Biochemist: The target is a Dabb family protein from Sphingomonadaceae, possibly just one domain of it: MFVHIFAFKWKDAATAAHVDAAVRAVVAFRGVVDGLSDVFIGSNVSDNAPEYTTTAAMMFASRQAYDAYVVHPAHVALLDWLVPLIDPIELDFEAVIQDA

The starting design is a nanobody (VHH) of 123 residues: QVQLVESGGGLAKPGGSLRLSCVATGTLSRFNVMGWYRQAPGKDRELVAEIHPFDVTMYADSVKGRFTISRDDAKNAVYLQMSDLKSEDTAVYYCNIRDYYLERGELVRENYWGQGTRVTVSS

Here is the predicted structure of the unmutated complex.
């Protein structure tokens, strides 16, 4: 399992409508992106990096599924308007899974 | 082989209204950006408005509150409702569509422009 974690600082030009649209777009990836099993996105409630107000985790079946997502038209179309409005951080890793 | 056909330009008085239409021939993906740009004589082309997936809209500051962009995905069409027109809105207006899709597993980015429709606002 490959996990893609990201968070955004929103630039001053961004509005609440932009935040809502980004959340809706990311949630919608689950029905569109092959190999994406789970999407979690919400508001950051941590005191340790409060400027990153939108945060997310995406669970991919494999690294290959994540690599395909990077160039997926749904993702690229979101980035077309999103990138100028954010300062992102990304943390990506192959999950360590313990026996139940 | 997408072609864009603009219509709806013309002459208007200050305070008047016009509605621009742009229809794309051929097939677009569901992941596209539709928009309007304008170019006044002696000036650079500038963004007027865009509509992105999930109806995210963006407007130039000079047109906010006066212009409204909308789209009809069934017709591959984008519209610009122009209200409270001012002389500084005089320009050639160009339809623009950016289309993102996969072809044989590779991302294709297409950028289509119309030939333009003239809008003139004068007393």
């Amino acid at each position: 399992m490959f996990v893609h974690i990201f968070a955004f600082k929103w630039k001053d030009a961004a509005t609440a409508a932009h935040v809502d649209a980004a959340v809706r777009a990311v949630v919608a990836f689950r029905g569109v992106v092959d190999g994406l099993s789970d999407v979690f996105i919400g508001s950051n409630v941590s005191d340790n990096a409060p400027e990153y107000t939108t945060t997310a985790a995406m669970m991919f079946a494999s690294r290959q599924a994540y690599d395909a997502y990077v160039v997926h038209p749904a993702h690229v179309a979101l980035l077309d308007w999103l990138v100028p409005l954010i300062d992102p951080i990304e943390l990506d890793f192959e999950a360590v899974i313990q026996d139940a | 082989q997408v072609q864009l056909v603009e219509s709806g330009g013309g002459l208007a008085k200050p305070g008047g209204s016009l509605r621009l239409s742009c229809v794309a021939t051929g097939t677009l993906s569901r992941f596209n950006v539709m928009g309007w740009y304008r170019q006044a004589p002696g000036k650079d082309r500038e963004l007027v408005a865009e509509i992105h997936p999930f109806d995210v809209t963006m407007y130039a500051d000079s047109v906010k509150g006066r212009f409204t962009i909308s789209r009809d995905d069934a017709k591959n069409a984008v519209y610009l409702q122009m209200s409270d027109l001012k002389s500084e809105d005089t320009a050639v207006y160009y339809c623009n569509i950016r289309d993102y899709y996969l072809e044989r597993g590779e991302l294709v980015r297409e950028n289509y422009w119309g030939q333009g429709t003239r809008v003139t606002v004068s007393s």

How does it sit on the target?

Structural biologist: Structures and binding effects here are all computed, so they may be mistaken. With each chain numbered sequentially, the binder's Phe31 in CDR1 rests on target His72, Pro73 and Ala74. In CDR2, Phe54 covers target Ala25 and Ala28, while His52, Val56 and Met58 gather around target Trp81. In CDR3, Tyr100, Leu102 and Leu107 meet target Pro73, and Arg98 forms a salt bridge with target Asp80. The site is mostly helical.

Biochemist: With that as the baseline, which direction does binding move with p.Phe31Lys?

Structural biologist: Sharply downward, by prediction. The binder's phenylalanine lies against target His72, Pro73 and Ala74, but with lysine no reliable binding arrangement emerges. A charge is probably unwelcome on this largely nonpolar patch.

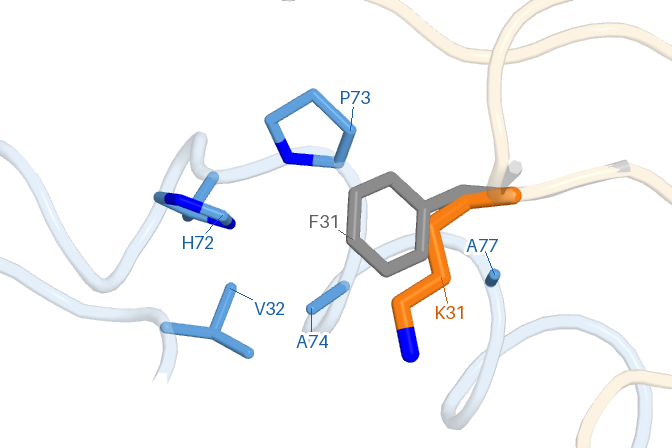
Substitution p.Phe31Lys laid onto the baseline's pose, old side chain gray and new orange, with target residues including His72, Pro73 and Ala74 in blue. Dashes in these pictures mark polar contacts in a single prediction; the text counts only contacts that most of the models share.

Biochemist: Can you tell me whether p.Phe31Met damages the interface?

Structural biologist: Yes, predicted binding suffers badly. Methionine still reaches target Pro73 and Ala74 but lets go of His72. Hydrophobicity alone seems insufficient; a flat ring may cover this surface better than a flexible chain.

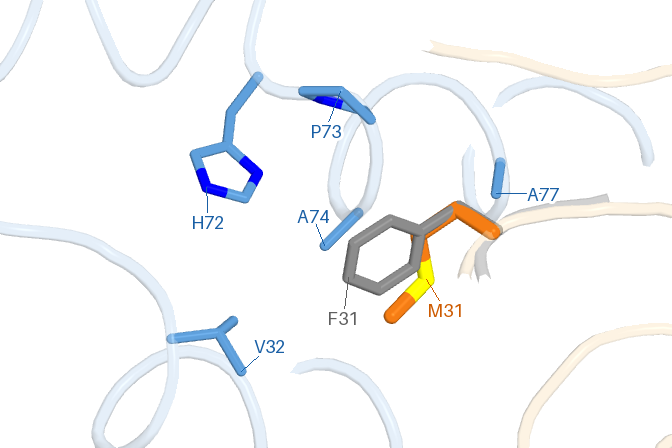
Substitution p.Phe31Met beside target His72, Pro73 and Ala74.

Biochemist: Does the p.Phe54Ser variant gain or lose affinity compared with the baseline?

Structural biologist: It is predicted to lose a great deal. The binder's ring covers target Ala25 and Ala28, whereas serine makes no lasting contact. Alanines leave room for a large partner, which a small polar residue presumably cannot fill.

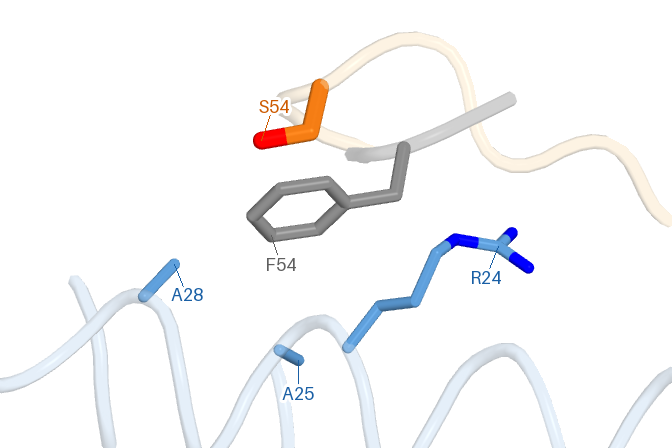
Substitution p.Phe54Ser with target Arg24, Ala25 and Ala28.

Biochemist: Is binding better after p.Leu107Tyr, or not?

Structural biologist: It's much worse in the prediction. This CDR3 leucine nestles against target Pro73 and Val76, and the tyrosine variant cannot be placed with confidence. The longer, rigid side chain may not fit there.

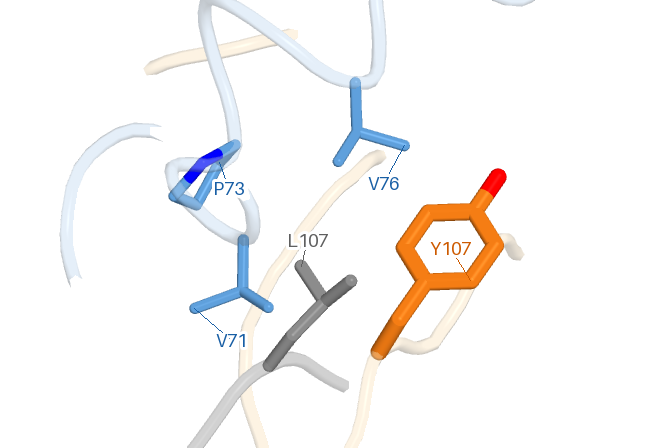
Substitution p.Leu107Tyr near target Val71, Pro73 and Val76.

Biochemist: Which way does p.Pro53Arg move binding?

Structural biologist: Steeply down, as computed. The CDR2 proline only grazes target Ala77, and arginine only grazes Ala74. Elsewhere, binder Tyr100 stops packing against target Asp80. Proline restricts the backbone, so its value may lie in shaping the loop.

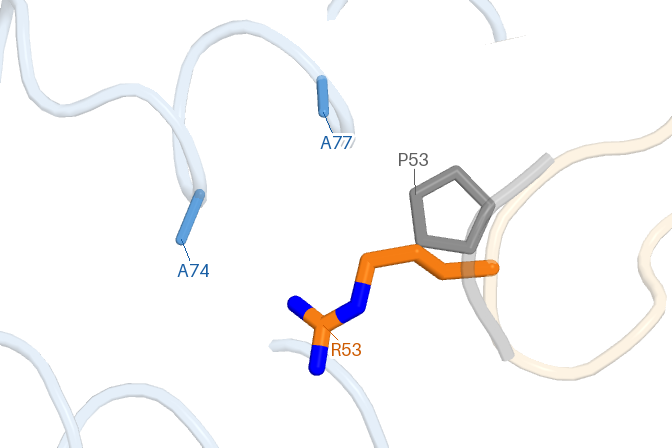
Substitution p.Pro53Arg with target Ala74 and Ala77.

Biochemist: Does p.Met58Leu harm the interface?

Structural biologist: No, binding is expected to hold. Methionine leans on target Trp81, while leucine brushes both Trp81 and His18. These similarly sized nonpolar residues seem roughly interchangeable here. With no gain, the baseline keeps methionine.

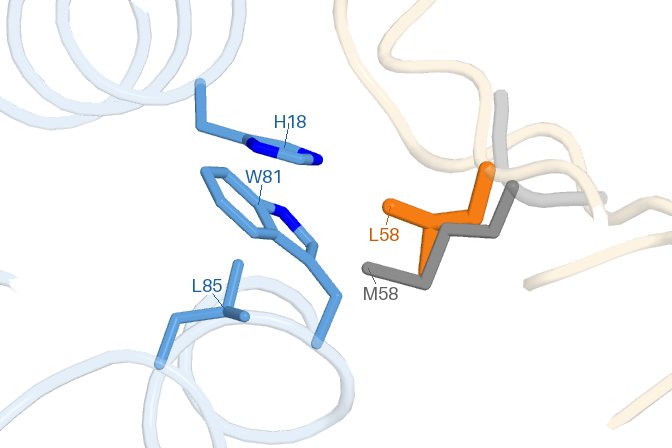
Substitution p.Met58Leu among target His18, Trp81 and Leu85.

Biochemist: Explain whether p.Phe54Arg + p.Met58Ala gains or loses affinity.

Structural biologist: Predicted affinity falls heavily. The binder gives up the ring on target Ala25 and Ala28 and the methionine on Trp81, and no dependable pose remains. Either loss of nonpolar packing could be responsible, and this round cannot separate them.

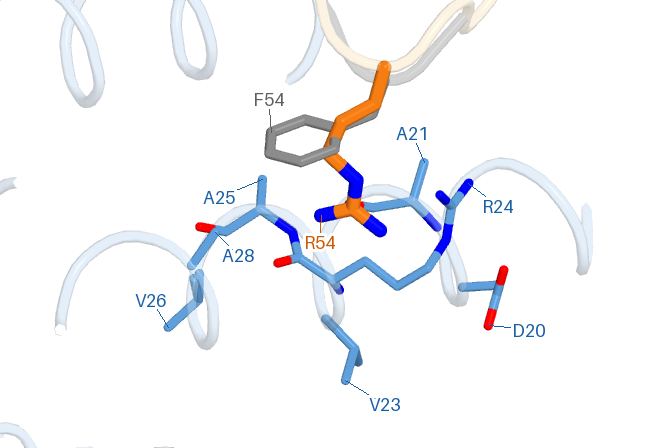
Substitution p.Phe54Arg, with the variant laid onto the baseline's pose, near target Arg24, Ala25 and Ala28.

Biochemist: Is binding any better after p.Phe31Leu?

Structural biologist: No, it's modelled as worse, though less severely than with lysine or methionine. Leucine keeps target Pro73 and Ala74 and adds Ala77, but misses His72, and binder Val56 slips off target Ala21. No replacement matches phenylalanine, which suggests that the ring's reach to His72 matters.

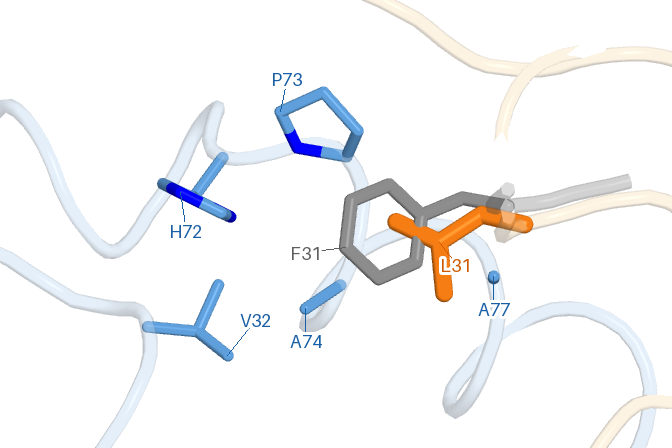
Substitution p.Phe31Leu with target His72, Pro73, Ala74 and Ala77.

Biochemist: Where does binding go with p.His52Val + p.Met58Phe?

Structural biologist: Upward, the prediction says. In CDR2, histidine touches target Asp80 and Trp81, while valine keeps only Trp81. Phenylalanine retains methionine's contact with Trp81 and adds target His18. A more hydrophobic surround plausibly suits the tryptophan, though neither substitution can take the credit alone. Both enter the baseline.

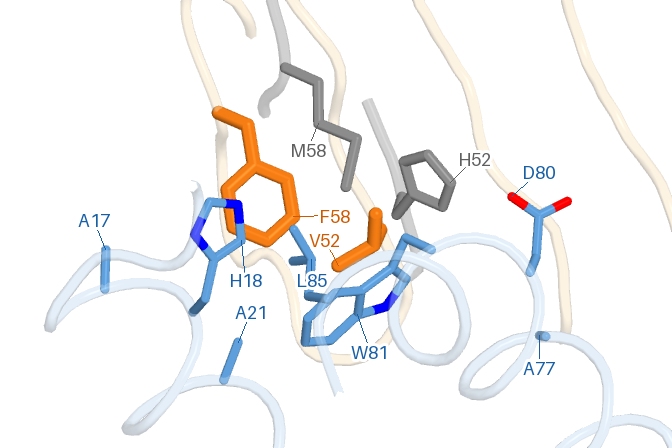
Substitutions p.His52Val + p.Met58Phe around target His18, Asp80 and Trp81.

Biochemist: Would p.Arg104Asp damage the interface?

Structural biologist: No, computed binding stays about level. Neither residue at this CDR3 position holds a contact with the target, which may be why reversing the charge matters so little. Arginine stays.

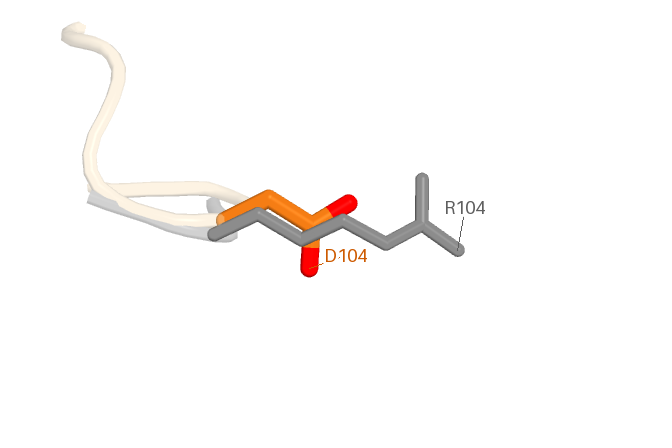
Substitution p.Arg104Asp, with no target residue close enough to draw.

Biochemist: Does p.Thr57Ile gain or lose affinity against the baseline?

Structural biologist: It gains predicted affinity, although neither residue steadily touches the target. Nearby in CDR2, Pro53 now settles on target Ala77, and Phe54 extends to target Phe29 and Val32. Meanwhile, binder Val33 and Arg98 lose their packing and salt bridge, respectively, with target Asp80. Isoleucine may reseat the loop, but its own contacts don't explain the gain. It is carried forward.

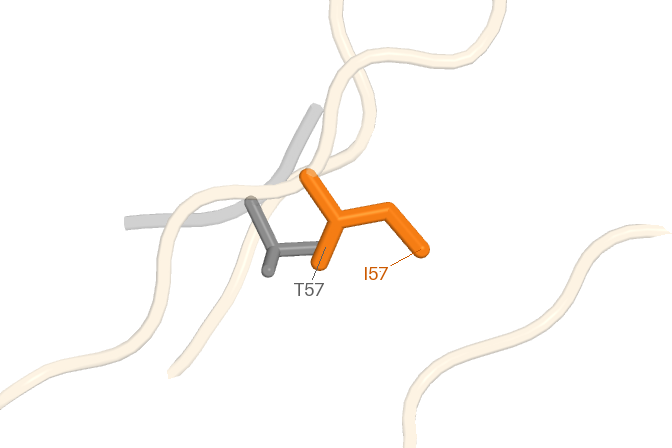
Substitution p.Thr57Ile, with no target residue near enough to show.

Biochemist: Is binding better after p.Phe54Tyr, or not?

Structural biologist: It's far worse, as modelled. The binder's phenylalanine now spans target Ala25, Ala28, Phe29, Val32 and Ala74, and tyrosine keeps only Ala25 and Ala28. The salt bridge to target Asp80 also passes from binder Arg109 back to Arg98. The added hydroxyl probably keeps the ring from seating in this nonpolar pocket.

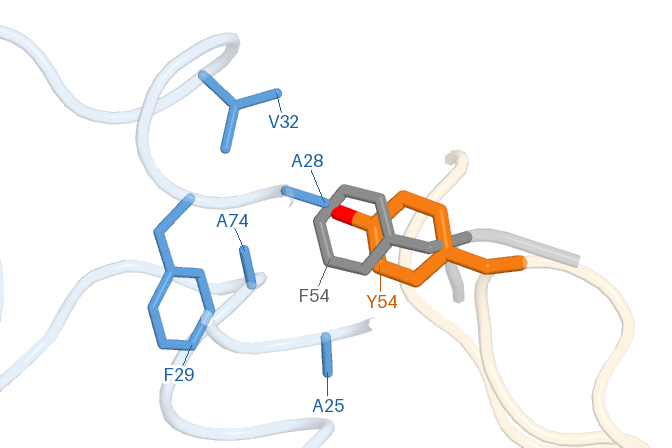
Substitution p.Phe54Tyr amid target Ala25, Ala28, Phe29, Val32 and Ala74.

Biochemist: On the current baseline, which direction does p.Arg104Asp take binding?

Structural biologist: Nowhere; the prediction stays essentially flat. Again neither side chain engages the target, and the baseline is unchanged.

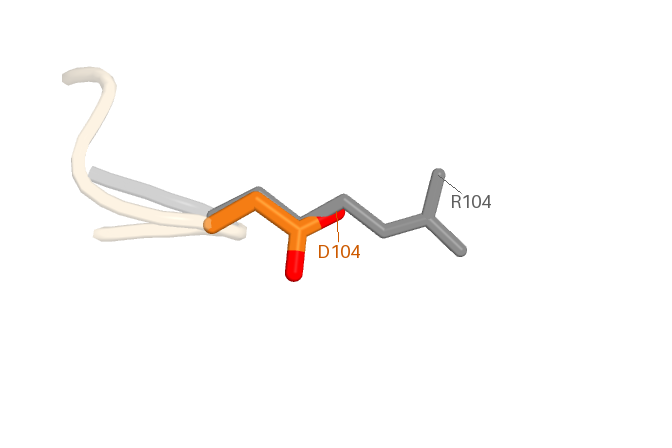
Substitution p.Arg104Asp on the current baseline, with no target residue within drawing range.

Biochemist: Can you say whether p.Tyr100Pro hurts the interface?

Structural biologist: Yes, binding is expected to suffer greatly. This CDR3 tyrosine lies along target Pro73, Val76, Ala77 and Asp80, and hydrogen bonds to Asp80. Proline retains only Pro73, and binder Leu107 loses its own contact with that residue. Lost coverage, the missing hydrogen bond and a distorted loop could all contribute.

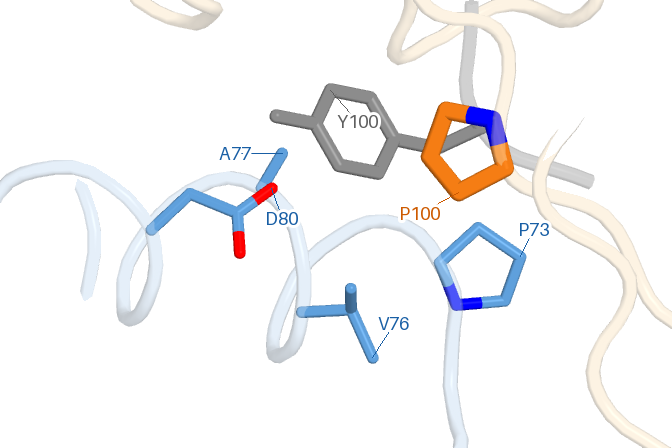
Substitution p.Tyr100Pro against target Pro73, Val76, Ala77 and Asp80.

Biochemist: Does the p.Val56Ser variant gain or lose affinity?

Structural biologist: It gains, according to the prediction. Serine contacts target Ala21 just as valine does, and the backbone of binder Phe54 acquires a hydrogen bond to target Arg24. The smaller side chain may let CDR2 settle closer to the helix. Serine joins the baseline.

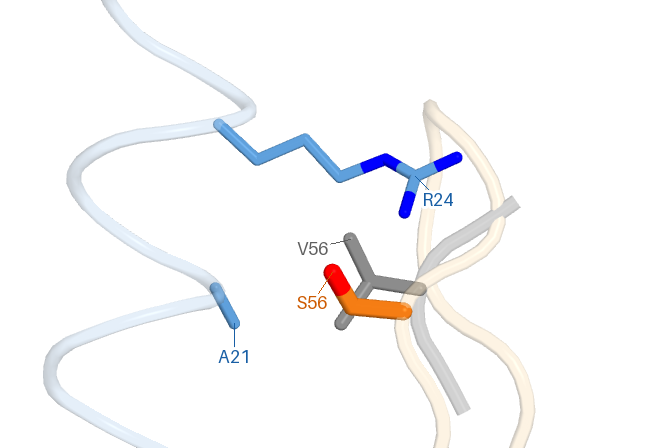
Substitution p.Val56Ser beside target Ala21 and Arg24.

Biochemist: And is binding better after p.Phe58Thr?

Structural biologist: No, it's predicted to be much worse. The binder's ring covers target Ala17, His18, Ala21 and Trp81, and with threonine no trustworthy pose is found. Since methionine and leucine are both tolerated on an earlier baseline, the position seems to need nonpolar bulk.

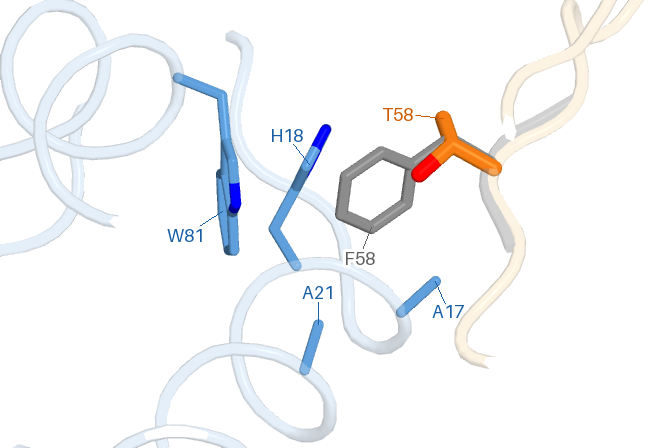
Substitution p.Phe58Thr laid onto the baseline's pose, with target Ala17, His18, Ala21 and Trp81.

Biochemist: Which design comes out best overall?

Structural biologist: The one carrying p.His52Val + p.Val56Ser + p.Thr57Ile + p.Met58Phe, all in CDR2. It is predicted to bind far better than the start, with a confidently modelled interface. Its sequence is: QVQLVESGGGLAKPGGSLRLSCVATGTLSRFNVMGWYRQAPGKDRELVAEIVPFDSIFYADSVKGRFTISRDDAKNAVYLQMSDLKSEDTAVYYCNIRDYYLERGELVRENYWGQGTRVTVSS

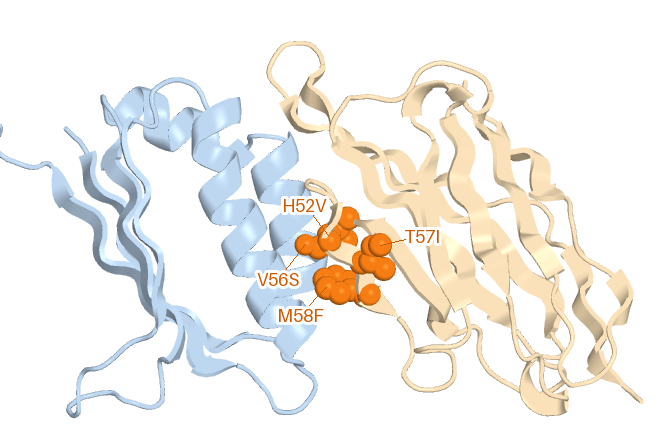
The whole final complex, with the target pale blue, the binder pale orange and side chains that differ from the start as orange spheres.

Biochemist: So what does this target want from a binder?

Structural biologist: The predictions favor broad nonpolar side chains over its alanine-rich helices. They favor binder Phe31 on target His72, Pro73 and Ala74, Phe54 in the pocket by target Phe29 and Val32, and Phe58, paired with Val52, at target Trp81. In CDR3, Tyr100 supplies both packing and a hydrogen bond to target Asp80, and Leu107 suits target Pro73 and Val76. Binder Arg109 provides the final salt bridge to Asp80, though no round tests it directly.

Around those anchors, the predictions favor Pro53, a small Ser56 and Ile57 in the binder, probably for how they position CDR2, while the charge at binder position 104 appears to matter little. They argue against trading the binder's rings for small, charged or aliphatic residues, against arginine at 53, and against tyrosine at 54 or 107, where even one extra hydroxyl or a bulkier shape seems too much.